Client: How does a minibinder grip a site where greasy methionine, isoleucine and phenylalanine side chains lie among charges and exposed backbone? The target is a bacterial DUF4440 domain-containing protein.

Target sequence: MQTESTRENAAAALRQINQAWLDGRVQDMEPLLHPEIVMAIPGFTGSVQGREEFLAGFRDFRDNSTIHEYSQRDQQVDVAGDTAVITFRYEMVYERSGQRSRSTGRDLWVFQRQNGAWIAVWRAMLDMQESAV

Starting binder: MSDDDDDEAERLARLLEKLLIKLIREVAEGKVDYKELQKRVREIAKKTGFTTFFVLMNFAKLYQEYQAEQEKKKQ

The two are predicted to dock like this:
């Protein structure tokens, strides 16, 4: 049986990841990401492979975008042994290359407990909707 | 700021879109499997200077639009 502290530790790892990139400290994500992390793109037709490409994407986004609004709601944390699955709904208004956009959807992160720490191994963005605003 | 820099960024964005539309059609026709898609994405990233992350996210958006247009044609 998982304990409340186990569930809370997994959620804390995700909070640290999200705080890092939202604050523009993309490199601080690195110790919380598995070297072979995979991100499935919306529609599941392809993926970002490995921590290096994953971080490069966040760095590119933060270097080339202004985030006007960001919010999360409806976080769920499910733990089975050394695996945690965390989902939440997001909404973001950002600007890139002179275009302002609203993006909504669900984010899904999978963590594996390794040596007492929760490390992200897989991510997907689900139900992504994006429009000019 | 130089007009040449803005023109190059616009040119690269248009190039990215053209390359992705071609790739999307090939994927929809079943000509490109997952492994080949990843290879083509890396080639597009190299040619355009964008990250593979950015290329893939734009692929996903354009593919959603393509699929929506194909569904309209079935009605």
């Amino acid at each position: 049986m998982q304990t409340e502290s186990t569930r809370e530790n997994a959620a804390a790892a995700l909070r640290q990841i999200n705080q890092a990139w939202l604050d523009g400290r993309v490199q601080d994500m690195e110790p919380l990401l598995h070297p072979e992390i995979v991100m499935a793109i919306p529609g599941f037709t392809g993926s970002v492979q490995g921590r290096e490409e994953f971080l490069a994407g966040f760095r590119d986004f933060r270097d080339n975008s202004t985030i006007h609004e960001y919010s999360q709601r409806d976080q769920q944390v499910d733990v089975a042994g050394d695996t945690a699955v965390i989902t939440f709904r997001y909404e973001m208004v950002y600007e890139r290359s002179g275009q302002r956009s609203r993006s909504t959807g669900r984010d899904l992160w999978v963590f594996q407990r390794q040596n007492g720490a929760w490390i992200a191994v897989w991510r997907a963005m689900l139900d992504m909707q994006e429009s000019a605003v | 700021m130089s007009d040449d820099d803005d023109d190059e960024a616009e040119r690269l964005a248009r190039l990215l879109e053209k390359l992705l539309i071609k790739l999307i059609r090939e994927v929809a026709e079943g000509k490109v499997d997952y492994k080949e898609l990843q290879k083509r994405v890396r080639e597009i990233a190299k040619k355009t200077g964008f990250t593979t992350f950015f290329v893939l996210m734009n692929f996903a958006k354009l593919y959603q639009e393509y699929q929506a247009e194909q569904e309209k044609k079935k009605q």

Consultant: It must cover the grease while satisfying the polar groups. Every structure and binding outcome here is computed, never measured. Each mutant is compared with the reference, the best design so far. Mutated residues are the binder's; the partners they touch are the target's.

Client: In helix 3, Met57 packs against Pro42 and Met128, Phe59 grazes Ile41 and Thr45, and Gln64 hydrogen-bonds to the Met128 backbone. Does Met57Glu + Phe59His + Gln64Gly help or harm binding?

Consultant: It harms predicted binding badly, leaving no reliable pose. Burying a charge against proline and methionine may be costly, and glycine cannot supply that side-chain bond.

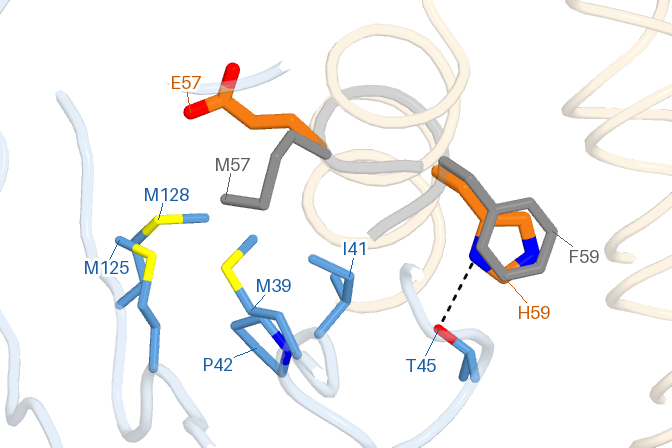
Met57Glu and Phe59His near target Ile41, Pro42 and Met128, with old side chains gray, new ones orange and target residues blue. Dashes in these pictures mark polar contacts in a single prediction; the text counts only contacts that most of the models share.

Client: Helix 2's Leu37 touches Thr45, Arg42 has no steady partner, and loop residue Thr51 meets Asp60. Does Leu37Phe + Arg42Lys + Thr51Asp improve or worsen binding?

Consultant: It greatly worsens it in the model, which finds no convincing complex. The new aspartate may repel target Asp60.

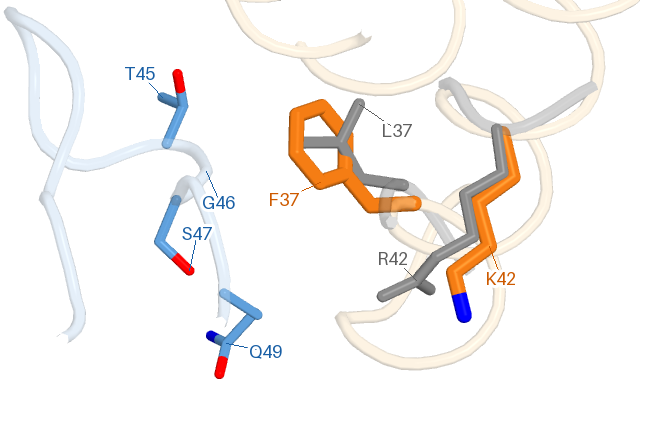
Leu37Phe and Arg42Lys, overlaid on the reference pose, near target Thr45 and Ser47.

Client: Alongside those Leu37 and Thr51 contacts, helix 3's Thr52 hydrogen-bonds to Glu53. Does Leu37Asp + Thr51Asn + Thr52Trp compromise binding?

Consultant: Yes, predicted binding is compromised. Asp37 leaves Thr45, while Asn51 keeps Asp60 and Trp52 keeps the bond and adds Val48. However, binder Phe53 and Leu56 lose some packing, perhaps displaced by tryptophan's bulk.

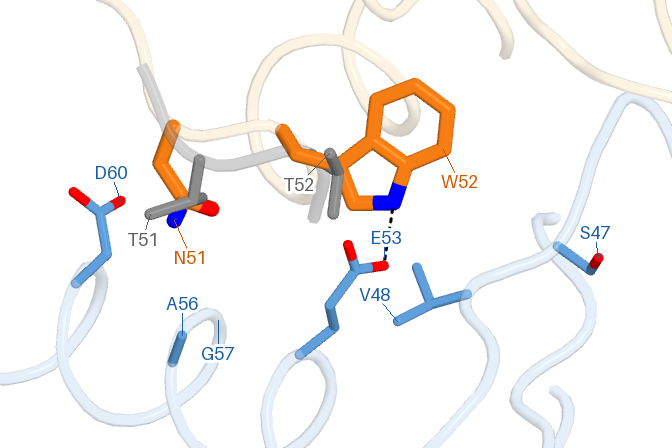
Thr51Asn and Thr52Trp near target Val48, Glu53 and Asp60.

Client: Helix 2's Gln38 bonds to the Ser47 backbone. In helix 3, Phe54 rests on Arg96, and Leu56 on Ile41, Ser47 and Val48. After Gln38Glu + Phe54Met + Leu56Phe, is binding more or less avid?

Consultant: Far less avid, the prediction suggests, with no settled pose. Glutamate cannot donate a hydrogen bond, and a ring may crowd position 56.

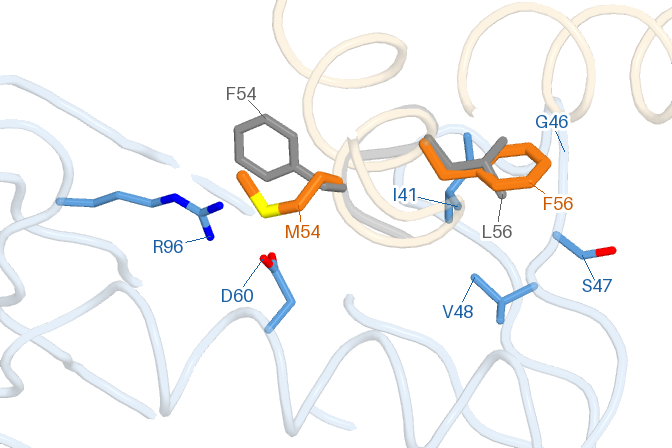
Leu56Phe and Phe54Met, overlaid on the reference pose, near target Ile41, Val48 and Arg96.

Client: Leu37 meets Thr45, Gln38 bonds to Ser47, and helix 3's Ala60 touches Pro42. Does Leu37Val + Gln38His + Ala60His retain less affinity than the reference?

Consultant: Yes, much less is predicted. Val37 keeps Thr45, His38 packs on Gly46 and Ser47, and His60 adds a bond to the Met128 backbone. Losing the hydrogen bonds from binder positions 38 and 52 may outweigh that gain.

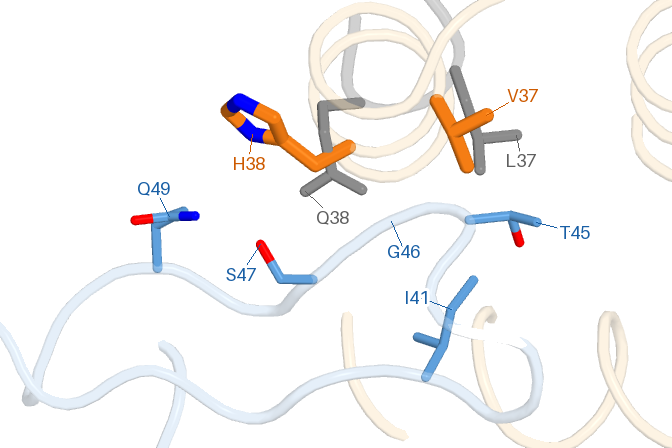
Gln38His and Leu37Val near target Thr45, Gly46 and Ser47.

Client: Helix 2's Tyr34 covers Thr45 and Gly46 and bonds to Ser47, while Leu56 and Phe59 lie by Ile41. Does Tyr34Asn + Leu56Tyr + Phe59Tyr help or harm?

Consultant: It does heavy predicted harm, and docking becomes uncertain. Asparagine offers less covering surface, and again position 56 may lack room for a ring.

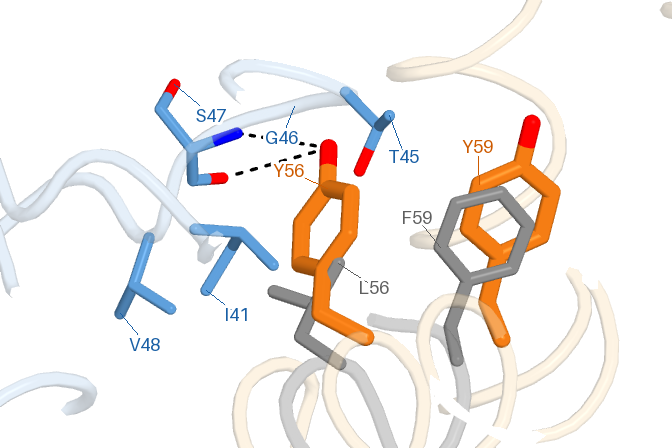
Leu56Tyr and Phe59Tyr near target Ile41, Thr45 and Val48.

Client: Helix 3's Phe53 nestles among Met39, Val48, Gly57 and Phe58; Phe54 meets Arg96 and Phe59 skims Thr45. Does Phe53Leu + Phe54Asp + Phe59Tyr improve or worsen binding?

Consultant: It sharply worsens computed binding, giving no dependable pose. Branched leucine may fit the pocket poorly, and aspartate lacks a flat face for arginine.

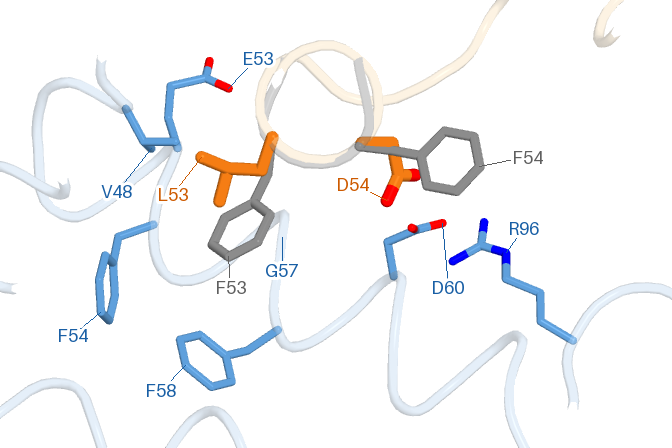
Phe53Leu and Phe54Asp, overlaid on the reference pose, near target Val48, Phe58 and Arg96.

Client: Thr51 touches Asp60, Thr52 bonds to Glu53, and Gln64 to Met128. Does Thr51Tyr + Thr52Arg + Gln64Val compromise binding?

Consultant: Yes, severely in the prediction, with no credible complex. Large side chains may crowd the start of helix 3, and valine forfeits glutamine's bond.

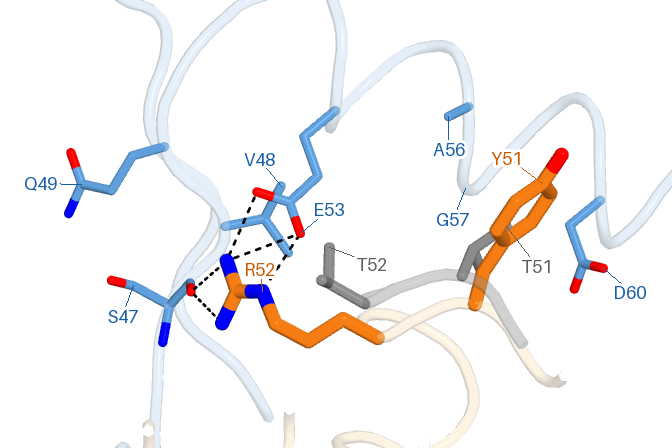
Thr51Tyr and Thr52Arg near target Glu53 and Asp60.

Client: Leu37 touches Thr45, Phe59 brushes Ile41 and Thr45, and Ala60 meets Pro42. Is Leu37Ser + Phe59Trp + Ala60Met more or less avid?

Consultant: Apparently neither; predicted binding looks unchanged, so the reference stays. Ser37 loses contact, Trp59 only skims Thr45, and Met60 adds Ile41. Binder Arg42 gains a salt bridge to Glu53, while binder Tyr34 and Thr52 lose hydrogen bonds. These may cancel out.

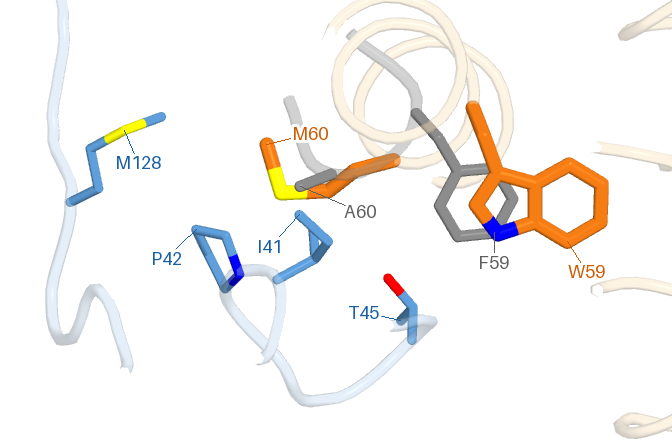
Ala60Met and Phe59Trp near target Ile41, Pro42 and Thr45.

Client: Phe53 fills the Phe58 pocket, Phe54 rests on Arg96, and Leu56 covers Ile41. Does Phe53Tyr + Phe54Tyr + Leu56Tyr retain less affinity?

Consultant: Yes, far less is expected, and no firm pose emerges. A buried hydroxyl at 53 or crowding at 56 could explain it.

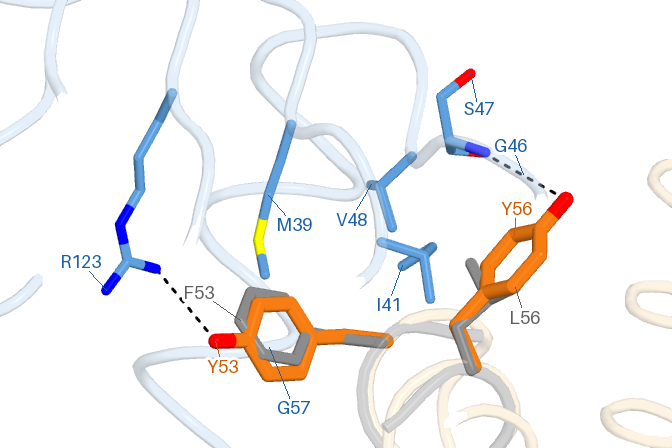
Phe53Tyr and Leu56Tyr near target Met39, Ile41 and Val48.

Client: Gln38 bonds to Ser47, Phe59 grazes Thr45, and Ala60 meets Pro42. Does Gln38Arg + Phe59Gly + Ala60Ile help or harm?

Consultant: It harms modelled binding greatly, leaving placement unresolved. Glycine may loosen helix 3. Size alone cannot explain trouble at 60, since methionine was accommodated.

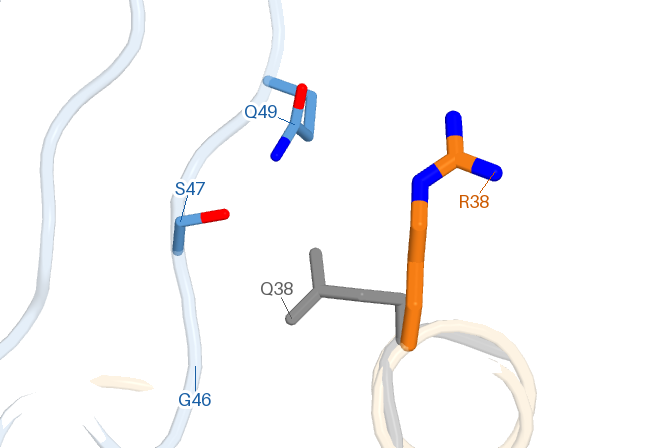
Gln38Arg, overlaid on the reference pose, near target Gly46 and Ser47.

Client: Helix 1's Ala9 and Glu29 have no steady partners; Phe53 occupies the Phe58 pocket. Does Ala9Glu + Glu29Asp + Phe53Met improve or worsen binding?

Consultant: It improves predicted binding, and all three carry into the new reference. Glu9 hydrogen-bonds to Ser97, Asp29 stays unengaged, and Met53 packs against target Val48, Phe54, Gly57 and Phe58. Flexible methionine may mold to the pocket, though the new bond could equally deserve credit.

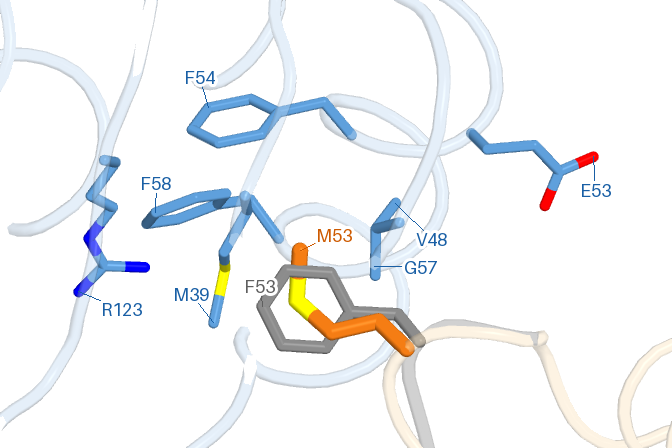
Phe53Met near target Val48, Phe54, Gly57 and Phe58.

Client: Helix 3's Lys61 bonds to Tyr94, packs on Met128 and salt-bridges Glu130. Nearby, Tyr63 touches Thr45 and Gln64 bonds to Met128. Does Lys61Gln + Tyr63Phe + Gln64Asn compromise binding?

Consultant: Yes, heavily, and the prediction offers no trustworthy pose. Glutamine lacks the charge for Glu130, and asparagine may fall short of the backbone.

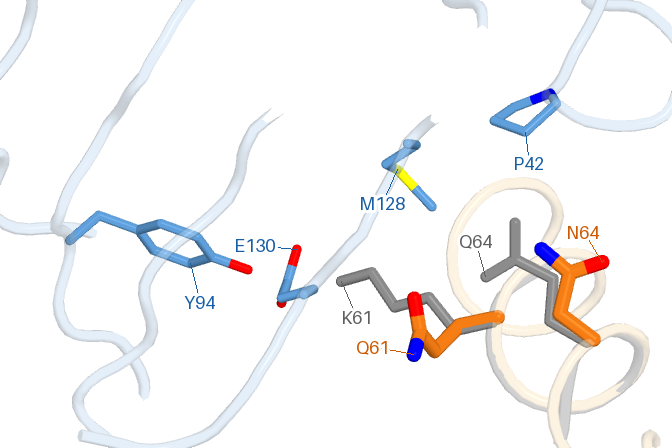
Lys61Gln and Gln64Asn, overlaid on the reference pose, near target Tyr94, Met128 and Glu130.

Client: Gln38 now packs on Gly46 and Ser47 besides its bond; Lys61 pairs with Glu130, and Tyr63 meets Thr45. Is Gln38Ser + Lys61Ser + Tyr63Asn more or less avid?

Consultant: Much less avid, it seems, with no secure predicted pose. The shorter side chains probably miss their partners, and the salt bridge is again impossible.

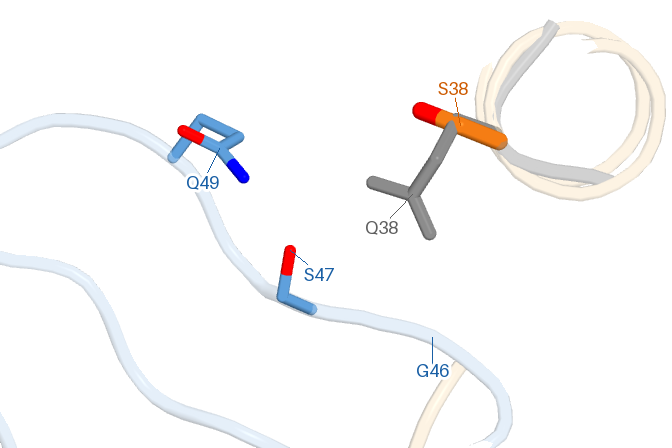
Gln38Ser, overlaid on the reference pose, near target Gly46 and Ser47.

Client: Helix 1's Asp4 and Ala13 lack steady contacts; Leu56 lies along Ile41, Gly46, Ser47 and Val48. Does Asp4Ser + Ala13Gln + Leu56Gln retain less affinity?

Consultant: No, it is predicted to hold more and becomes the reference, keeping all three. Ser4 stays unengaged, Gln13 bonds to Ser97, and Gln56 keeps Ile41 while bonding to the Ser47 backbone. Binder Gln38 now bonds to the Thr45 backbone, and Tyr34 loses its Ser47 bond. An exposed strand edge plausibly suits a slender amide.

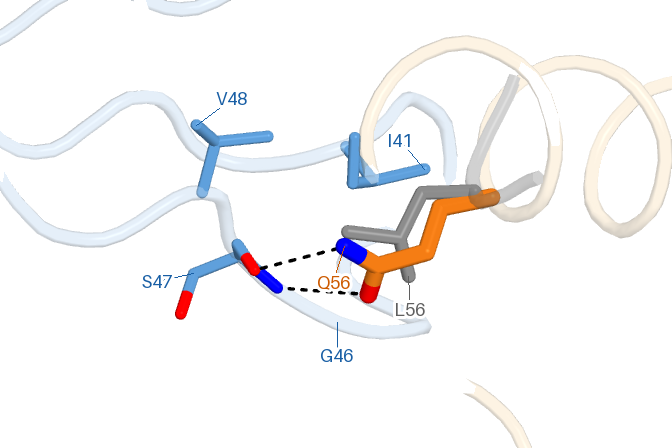
Leu56Gln near target Ile41, Ser47 and Val48.

Client: Gln13 bonds to Ser97, Gln56 to Ser47, and terminal Gln75 has no steady partner. Does Gln13Ala + Gln56Leu + Gln75Lys help or harm?

Consultant: It harms predicted binding. Both bonds vanish, although Leu56 regains Val48 and Lys75 remains unengaged. This reversal supports the two glutamines together, without separating their contributions.

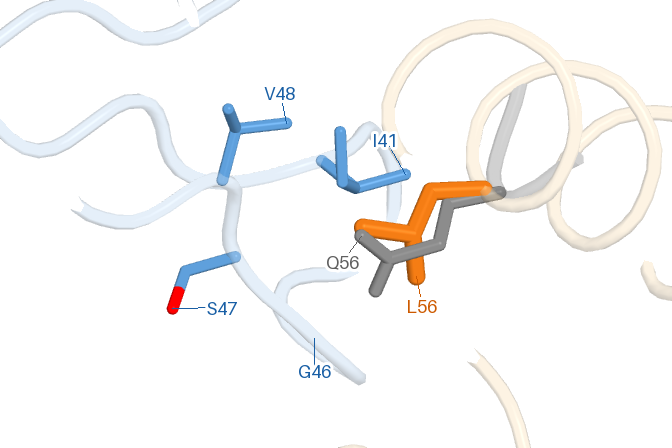
Gln56Leu near target Ile41, Ser47 and Val48.

Client: Gln38 bonds to Thr45, Phe54 rests on Arg96, and Tyr63 just brushes Thr45. Does Gln38Met + Phe54Leu + Tyr63Phe improve or worsen binding?

Consultant: It worsens computed binding drastically, yielding no clear pose. Methionine cannot replace the amide's bond, and leucine probably suits arginine less than a ring does.

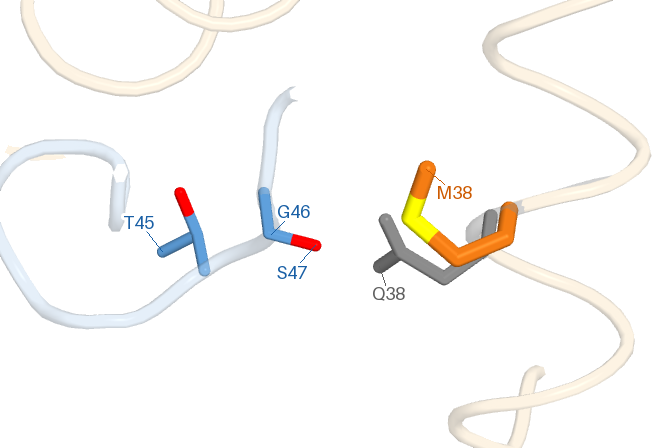
Gln38Met, overlaid on the reference pose, near target Thr45, Gly46 and Ser47.

Client: Leu37 grazes Thr45, Met53 sits between Met39 and Phe58, and Lys61 holds Tyr94 and Glu130. Does Leu37Ala + Met53Glu + Lys61Met compromise binding?

Consultant: Yes, greatly in the model, and the binder docks differently. Ala37 and Met61 have no steady partners, while Glu53 lies against Met39, Met125 and Met128. The oily pocket likely rejects a charge, and the salt bridge is gone.

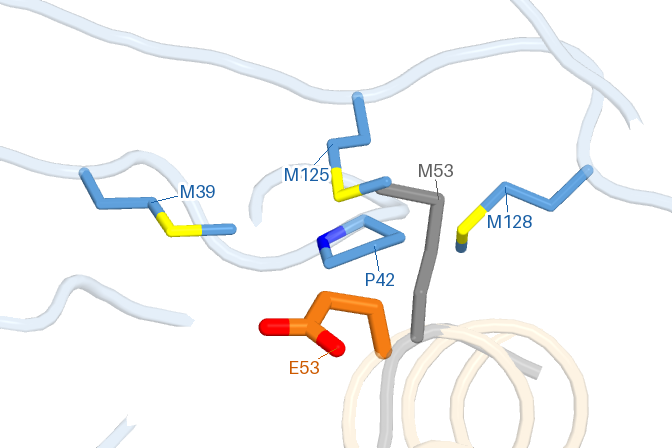
Met53Glu near target Met39, Met125 and Met128, with the old binder overlaid on the new pose.

Client: Which design is best overall?

Consultant: The one carrying Asp4Ser + Ala9Glu + Ala13Gln + Glu29Asp + Phe53Met + Leu56Gln, with a confidently modelled interface and predicted binding far better than the start.

Final binder: MSDSDDDEEERLQRLLEKLLIKLIREVADGKVDYKELQKRVREIAKKTGFTTMFVQMNFAKLYQEYQAEQEKKKQ

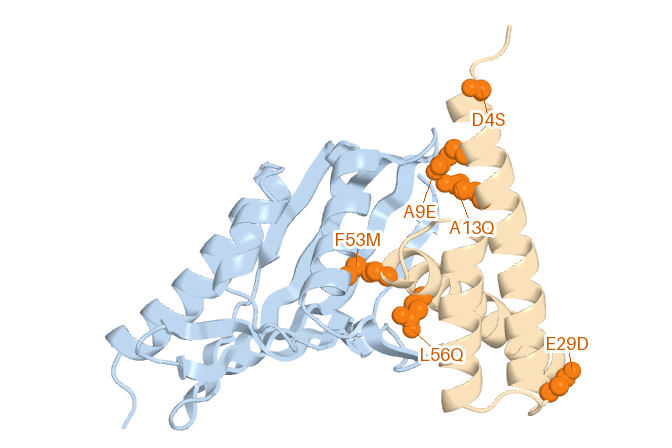
The final complex, with the target pale blue, the binder pale orange and side chains changed from the start as orange spheres.

Client: What does this target want from a binder?

Consultant: The predictions favor a nonpolar center on helix 3: Met53 in the pocket by target Phe58, Met57 and Ala60 against Pro42, and an aromatic at 54 against Arg96. Around it, they favor Gln38, Gln56 and Gln64 bonding to target backbone, positive Lys61 for Glu130, small Thr51 and Thr52 by Asp60 and Glu53, and polar Glu9 and Gln13 reaching Ser97.

They disfavor acids at 53 or 57, rings at 56, bulk at 52 and losing the charge at 61. Because mutations came in groups, each individual preference remains an inference.